The target is the RelE/StbE replicon stabilization toxin from Archaea.

Target sequence: MSYEIIVHSRAAKSIKELPKSHRAKLSEFLDTLKNNPVPFRKFDIKKLKGYQDRYRARFGDFRLTYQIDKKEKVILVLKLERRGRAYK

Starting binder: QEILTSDEMFFEQFESYEELALEIGSPAAKELQQEFKKLRKKYKAVEKEADKKSKKAKKKKKKIRKSYRKYLRLFFEVLLSQ

Predicted complex (target, then binder):
Amino acid sequence: MSYEIIVHSRAAKSIKELPKSHRAKLSEFLDTLKNNPVPFRKFDIKKLKGYQDRYRARFGDFRLTYQIDKKEKVILVLKLERRGRAYK
Amino acid sequence: QEILTSDEMFFEQFESYEELALEIGSPAAKELQQEFKKLRKKYKAVEKEADKKSKKAKKKKKKIRKSYRKYLRLFFEVLLSQ
């Protein structure tokens, strides 16, 4: 059974601001999660302490925080963060 | 965390997604904005019913949540293609 990706609105807002190349990379990662929710071998992922099934994946200058709900078969994308990038 | 899949947390995002769809402004995003708005209104109507905690009302909210998940998936494809 594959997982359904659900994106929190605050993460969706951050994704809208990504360059097309970063969005393409993110899309590939999310497609991978549908059948392998913690692809440690292919991606730089850490499990976050203090939460059940919450992870952070790093892609150069952005990081994606997501959570796995095994009961609902859902991966909830919680936020996307851009480190140190000046927009103005 | 069960709170992330609760009706209350799930439906808190409706207005934010409606706003984001309007910011994108494409024909597909505008159509999805209208669908989000319809589902938000249906959910609010169930919340105003005298029997809103009944098994019947809970089934109605579950149906609305399922429909919203479908439209969120479609919206995310629009978002990624921008």

Every structure and every statement about binding here comes from computation rather than experiment.

The first step, Tyr17→Thr in the binder's first helix, was predicted to bind more weakly than the starting design, which remained the reference (the best design so far). Tyr17 had hydrogen-bonded to the backbone of the target's Val7 and rested against His8, Ser9 and Ala12. With threonine, the binder could not be placed reliably. A short, branched side chain probably could neither reach that backbone nor cover the same surface.

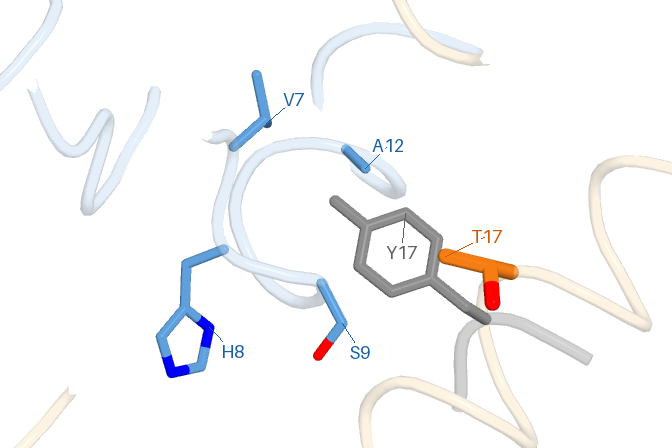
Tyr17→Thr beside the target's Val7, His8, Ser9 and Ala12, with the old side chain gray, the new one orange and target residues blue. In every panel, a dashed line is a polar contact in that particular model; some don't hold up in repeat predictions, and the text doesn't count them.

Gln82→Leu, at the binder's C-terminus, was predicted to be neutral and was not kept. Both residues hydrogen-bonded to the target's Arg23 through their own backbone, which may explain why the side chain mattered so little.

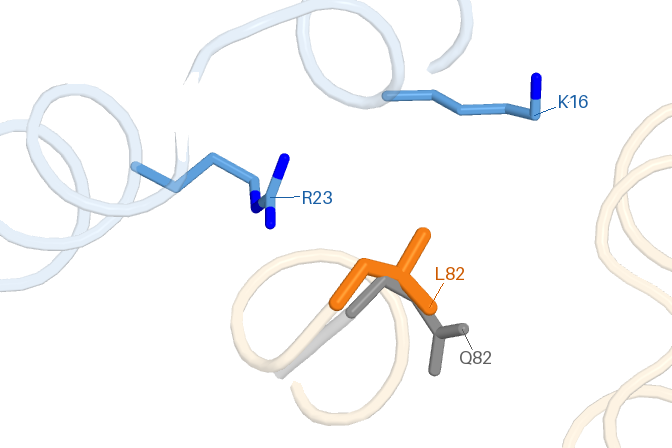
Gln82→Leu with the target's Lys16 and Arg23.

Glu23→Gln + Leu72→Asn was predicted to bind much more tightly and became the reference. Binder position 23 only grazed the target's Lys16, before and after. In the third helix, Leu72 had just brushed the target's Ile6, whereas Asn72 lay against Ile6 and Val7 and hydrogen-bonded to the Val7 backbone. The binder's Gln13 also gained a hydrogen bond to His8. An amide is well suited to the exposed backbone of a strand, so Asn72 was the likelier contributor, although the pairing left that unproven.

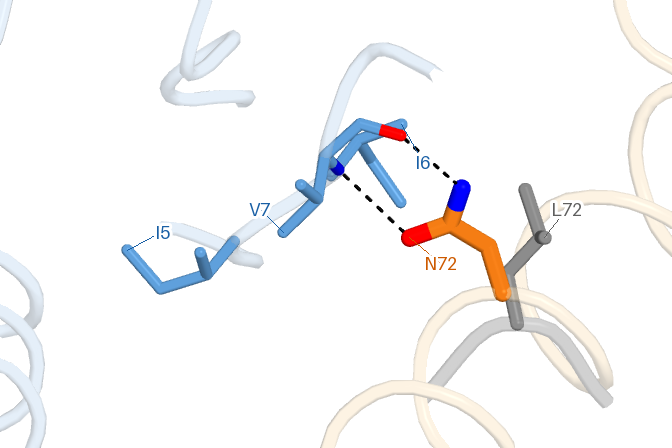
Leu72→Asn beside the target's Ile5, Ile6 and Val7.

The next step, Ile3→Leu + Phe14→Leu + Arg69→Thr, was computed to be favorable, and all three edits were carried forward. In the binder's N-terminal loop, Leu3 kept the contact with the target's Leu76 and added His8. Position 14 made no lasting contact in either form. Thr69 stayed against the target's Ile6 but gave up the arginine's salt bridges to Glu4 and Glu72. Those charge pairs were apparently dispensable here, though no single edit could be credited with the gain.

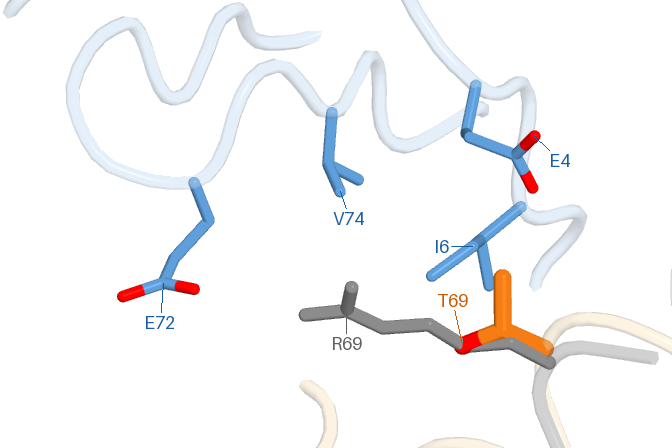
Arg69→Thr with the target's Glu4, Ile6, Glu72 and Val74.

With Glu2→Met + Leu20→Val, the binder was far less likely to bind, by the model, and the reference stood. Glu2 had formed a salt bridge with the target's Arg10, while methionine only skimmed Asp69. Leu20 had spanned Ala12, Lys13 and Lys16 on the target's helix, but the shorter valine reached only Lys13. The binder's Leu3 also lost His8. Either the missing charge pair or the reduced nonpolar cover could have been responsible.

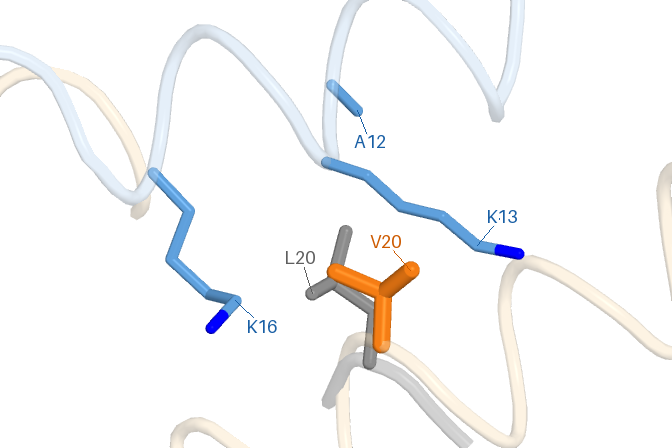
Leu20→Val against the target's Ala12, Lys13 and Lys16.

Tyr17→Phe + Gln23→Tyr + Asn72→Leu was predicted to be strongly deleterious and was dropped. No dependable model of the complex emerged. Gln23 had been marginal to the interface, but the other two edits removed the binder's hydroxyl and amide that hydrogen-bonded to the backbone of the target's Val7. Losing both was a plausible cause, though a cost from the new tyrosine could not be excluded.

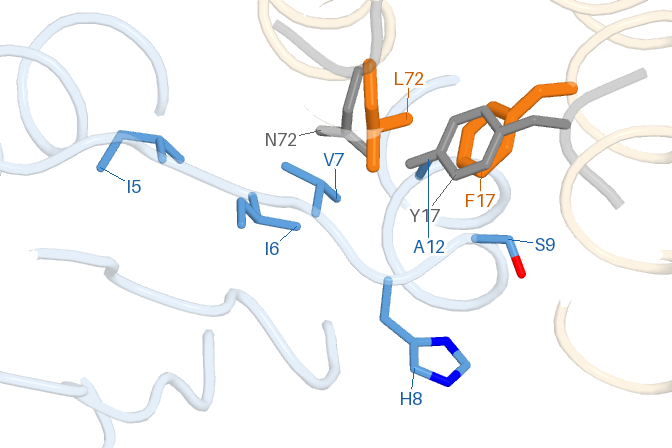
Tyr17→Phe and Asn72→Leu around the target's Ile5, Ile6, Val7, His8, Ser9 and Ala12.

Gln13→Phe + Leu79→Lys was computed to be very unfavorable, with the binder's position left uncertain, and was discarded. Gln13 had hydrogen-bonded to the target's His8 and Ser9, which a phenyl ring cannot do. Leu79 had nestled against the target's Ala12, Ile15 and Lys16, where lysine would bring a positive charge onto a nonpolar patch beside another lysine. Either mismatch might have been enough.

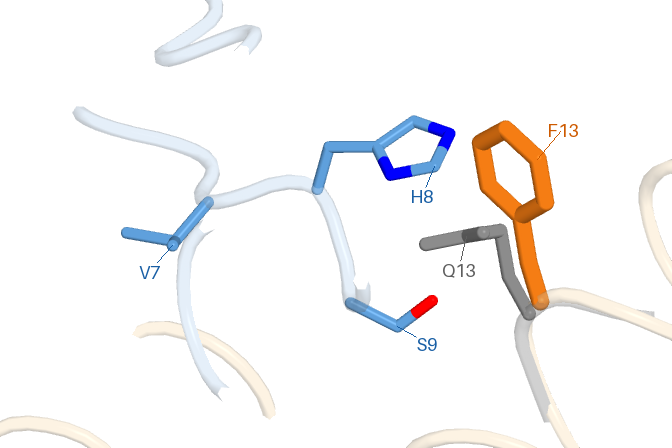
Gln13→Phe, laid onto the earlier design's pose, with the target's Val7, His8 and Ser9.

Arg73→Ser, in the third helix, was predicted to bind more weakly and was not adopted. Arg73 had no persistent partner on the target, whereas serine hydrogen-bonded to Glu4 and the backbone of Ile5. Elsewhere, the binder's Leu20 lost touch with the target's Lys16. The contacts did not clearly explain the result, but they showed that extra hydrogen bonds need not improve a prediction.

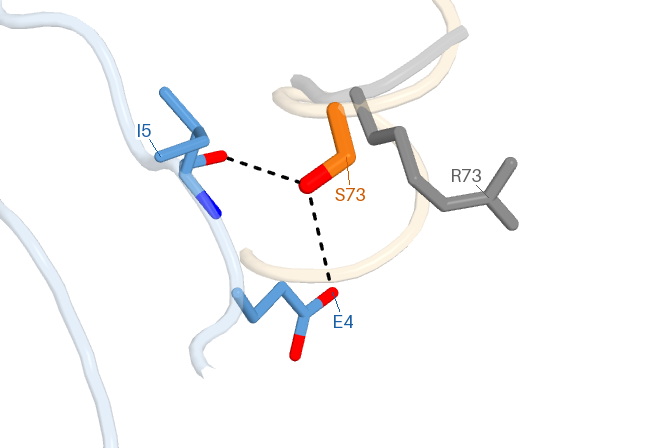
Arg73→Ser near the target's Glu4 and Ile5.

Leu20→Phe was predicted to be beneficial and became the new reference. The ring met the same target residues as leucine, Ala12, Lys13 and Lys16, and its broader face probably covered the alanine and the lysines' aliphatic stems better. The binder's Ser16 gained a hydrogen bond to the target's Ser9, and its Leu4 settled against Asp69 and Val74. In exchange, the binder's Phe76 lost Leu26 and its Leu80 lost Ser27.

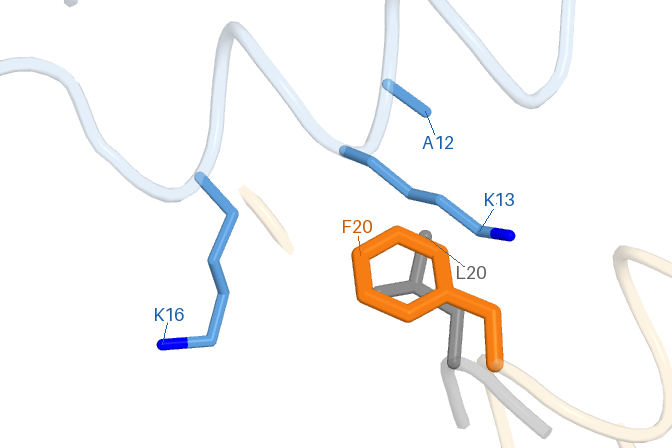
Leu20→Phe against the target's Ala12, Lys13 and Lys16.

Asn72→Ser made binding much less likely, by the model, and was rejected. Asparagine had fitted against the target's Ile6 and Val7 while hydrogen-bonding to the Val7 backbone, and with serine no convincing arrangement was found. Polarity alone was evidently insufficient, and the site seemed to need the amide's reach and geometry.

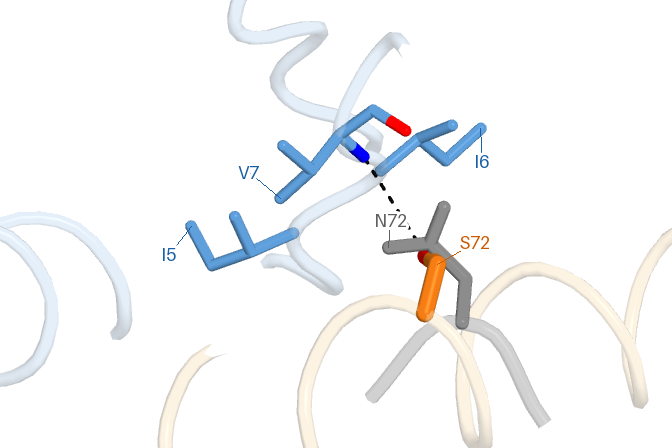
Asn72→Ser beside the target's Ile5, Ile6 and Val7.

For Glu2→Lys + Gln13→Asn + Gln23→Glu, the prediction was much weaker binding, so the reference was unchanged. Binder positions 2 and 23 had no steady partners before or after. Asn13 still bonded to the target's Ser9 and touched His8, but no longer hydrogen-bonded to the histidine. The binder's Leu4 left Asp69 and Val74, and new contacts from its Tyr68 to Ile6 and its Arg73 to Glu4 did not appear to compensate.

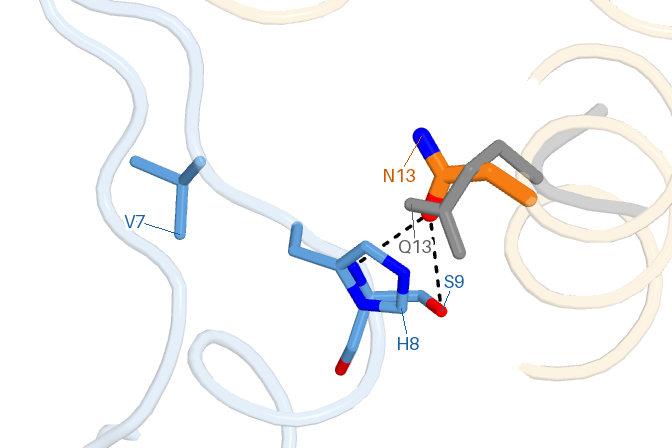
Gln13→Asn with the target's Val7, His8 and Ser9.

Leu3→Asp + Leu4→Ile + Leu79→Ile came out neutral in the prediction and was not carried forward. Asp3 let go of the target's Leu76, and position 4 moved from Asp69 and Val74 to Ile6. Ile79 retained Ala12, Lys16 and a backbone hydrogen bond to Arg23, and added Ile15. Either the binder's loop contacts were adaptable, or small gains and losses cancelled.

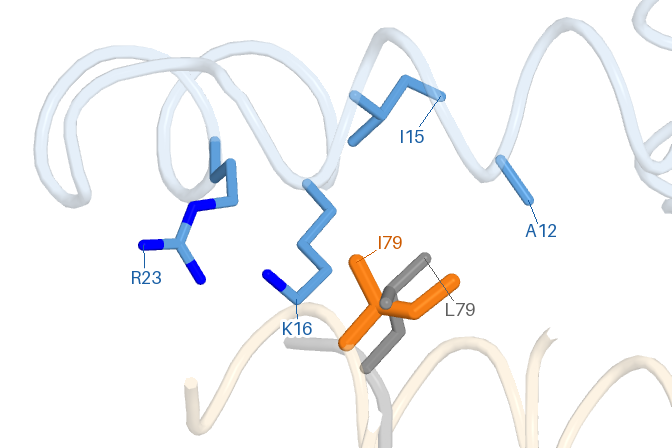
Leu79→Ile among the target's Ala12, Ile15, Lys16 and Arg23.

The combination Gln13→Asn + Phe76→Leu + Ser81→Asn was computed to be highly unfavorable and was set aside. Asn13 held the target's Ser9 but lost His8 altogether. Leu76 on the binder still met Val7 and Leu30 but fell short of Ile15, and position 81 stayed out of the interface. The binder's Leu4 again lost Asp69 and Val74, while its Leu80 picked up Leu26 and Ser27. The cost could not be assigned from this step alone.

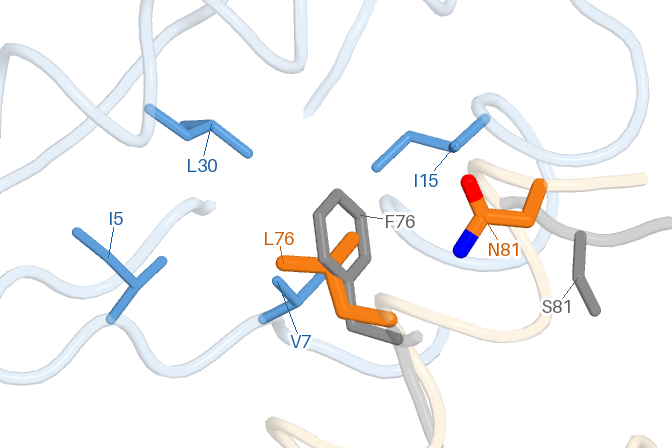
Phe76→Leu and Ser81→Asn, with the target's Ile5, Val7, Ile15 and Leu30.

Gln13→Asn by itself was predicted to bind far more weakly and was not kept. One methylene shorter than glutamine, asparagine preserved the bonds to the target's Ser9 but made no contact with His8. The binder's Leu4 lost its partners, and its Ile24 slipped off Lys16. Glutamine's length therefore seemed necessary to bridge His8 and Ser9, and this edit could have accounted for both earlier losses that included it.

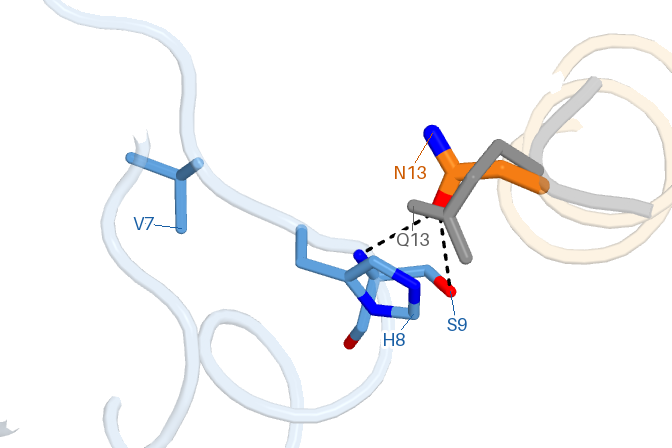
Gln13→Asn alone, beside the target's Val7, His8 and Ser9.

Asn72→Ser + Arg73→Ser was predicted to be severely deleterious, leaving the reference in place. Asn72 had held the target's Ile6 and Val7, while Arg73 had only brushed Glu4. As with Asn72→Ser alone, the binder could not be positioned with confidence, so a neighboring serine offered no rescue for the missing amide.

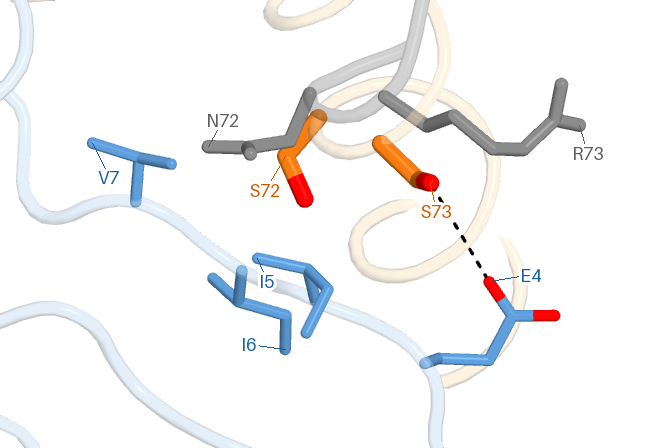
Asn72→Ser and Arg73→Ser along the target's Glu4, Ile5, Ile6 and Val7.

By the model, Phe20→Val was far less likely to bind, and it was discarded. Valine again touched only the target's Lys13, abandoning Ala12 and Lys16, and the contacts gained by the binder's Leu4 and Ser16 with Phe20 disappeared. This suggested that valine was too small, and that it had contributed to the earlier loss alongside Glu2→Met.

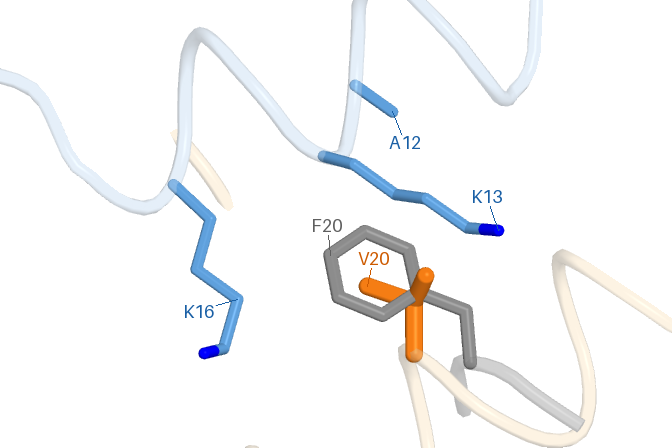
Phe20→Val against the target's Ala12, Lys13 and Lys16.

Phe20→Trp was computed to be strongly unfavorable, and phenylalanine stayed. The indole kept the target's Ala12 and Lys13 but missed Lys16. The same Leu4 and Ser16 contacts were lost, although the binder's Tyr17 gained a bond to the Ser9 backbone. Shape appeared to matter more than sheer bulk, since only leucine and phenylalanine had reached all three residues on the target's helix.

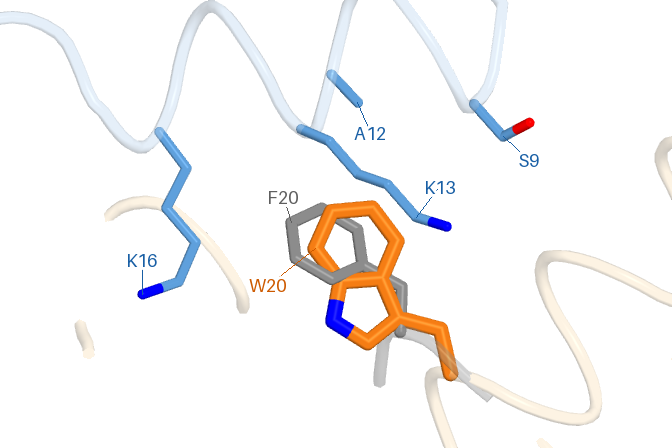
Phe20→Trp with the target's Ser9, Ala12, Lys13 and Lys16.

Glu15→Lys + Ser16→Glu + Phe76→Leu was predicted to bind about as tightly as the reference and did not replace it. Binder position 15 made no lasting contact. Glu16 traded serine's hydrogen bond to the target's Ser9 for a simple contact and formed a salt bridge with Lys13. The binder's Leu76 kept Val7 but lost Ile15 and Leu30. The salt bridge may have offset the smaller hydrophobic contact, or the ring may have been dispensable.

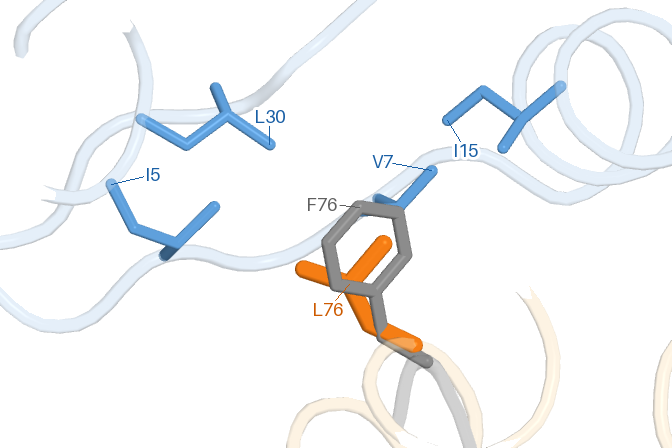
Phe76→Leu with the target's Ile5, Val7, Ile15 and Leu30.

The best design overall carried Ile3→Leu + Phe14→Leu + Leu20→Phe + Glu23→Gln + Arg69→Thr + Leu72→Asn. It was predicted to bind much more tightly than the starting binder, with a confidently modelled interface.

Final binder: QELLTSDEMFFEQLESYEEFALQIGSPAAKELQQEFKKLRKKYKAVEKEADKKSKKAKKKKKKIRKSYTKYNRLFFEVLLSQ

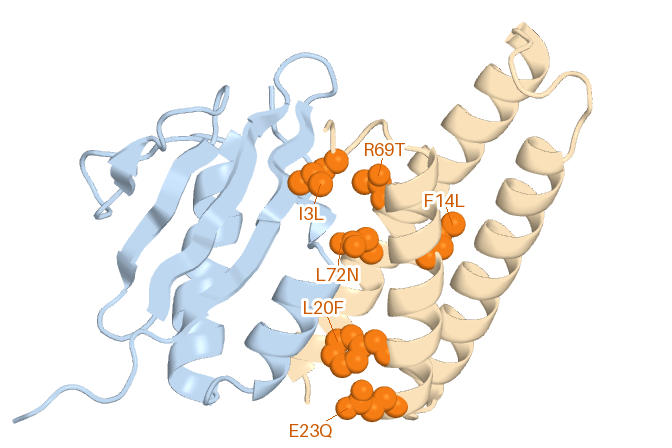
The final complex, with the target pale blue, the binder pale orange and side chains that differ from the start as orange spheres.

For this target, the predictions favored precisely sized polar side chains along the stretch from Ile6 to Ser9. The binder's Tyr17 and Asn72 both bonded to the Val7 backbone, and its Gln13 bridged His8 and Ser9. On the target's helix, they favored phenylalanine at binder position 20, covering Ala12, Lys13 and Lys16. Nonpolar residues at binder positions 76 and 79 completed the interface against Val7, Ala12, Lys16 and their neighbors, with leucine at 76 and isoleucine at 79 tolerated in some combinations. Binder positions 3, 4 and 82 looked more permissive, and position 69 needed no salt bridge. The predictions argued against shortening the side chains at 13, 17 or 72, against valine or tryptophan at 20, against serine at 73 and, less certainly, against a positive charge at 79.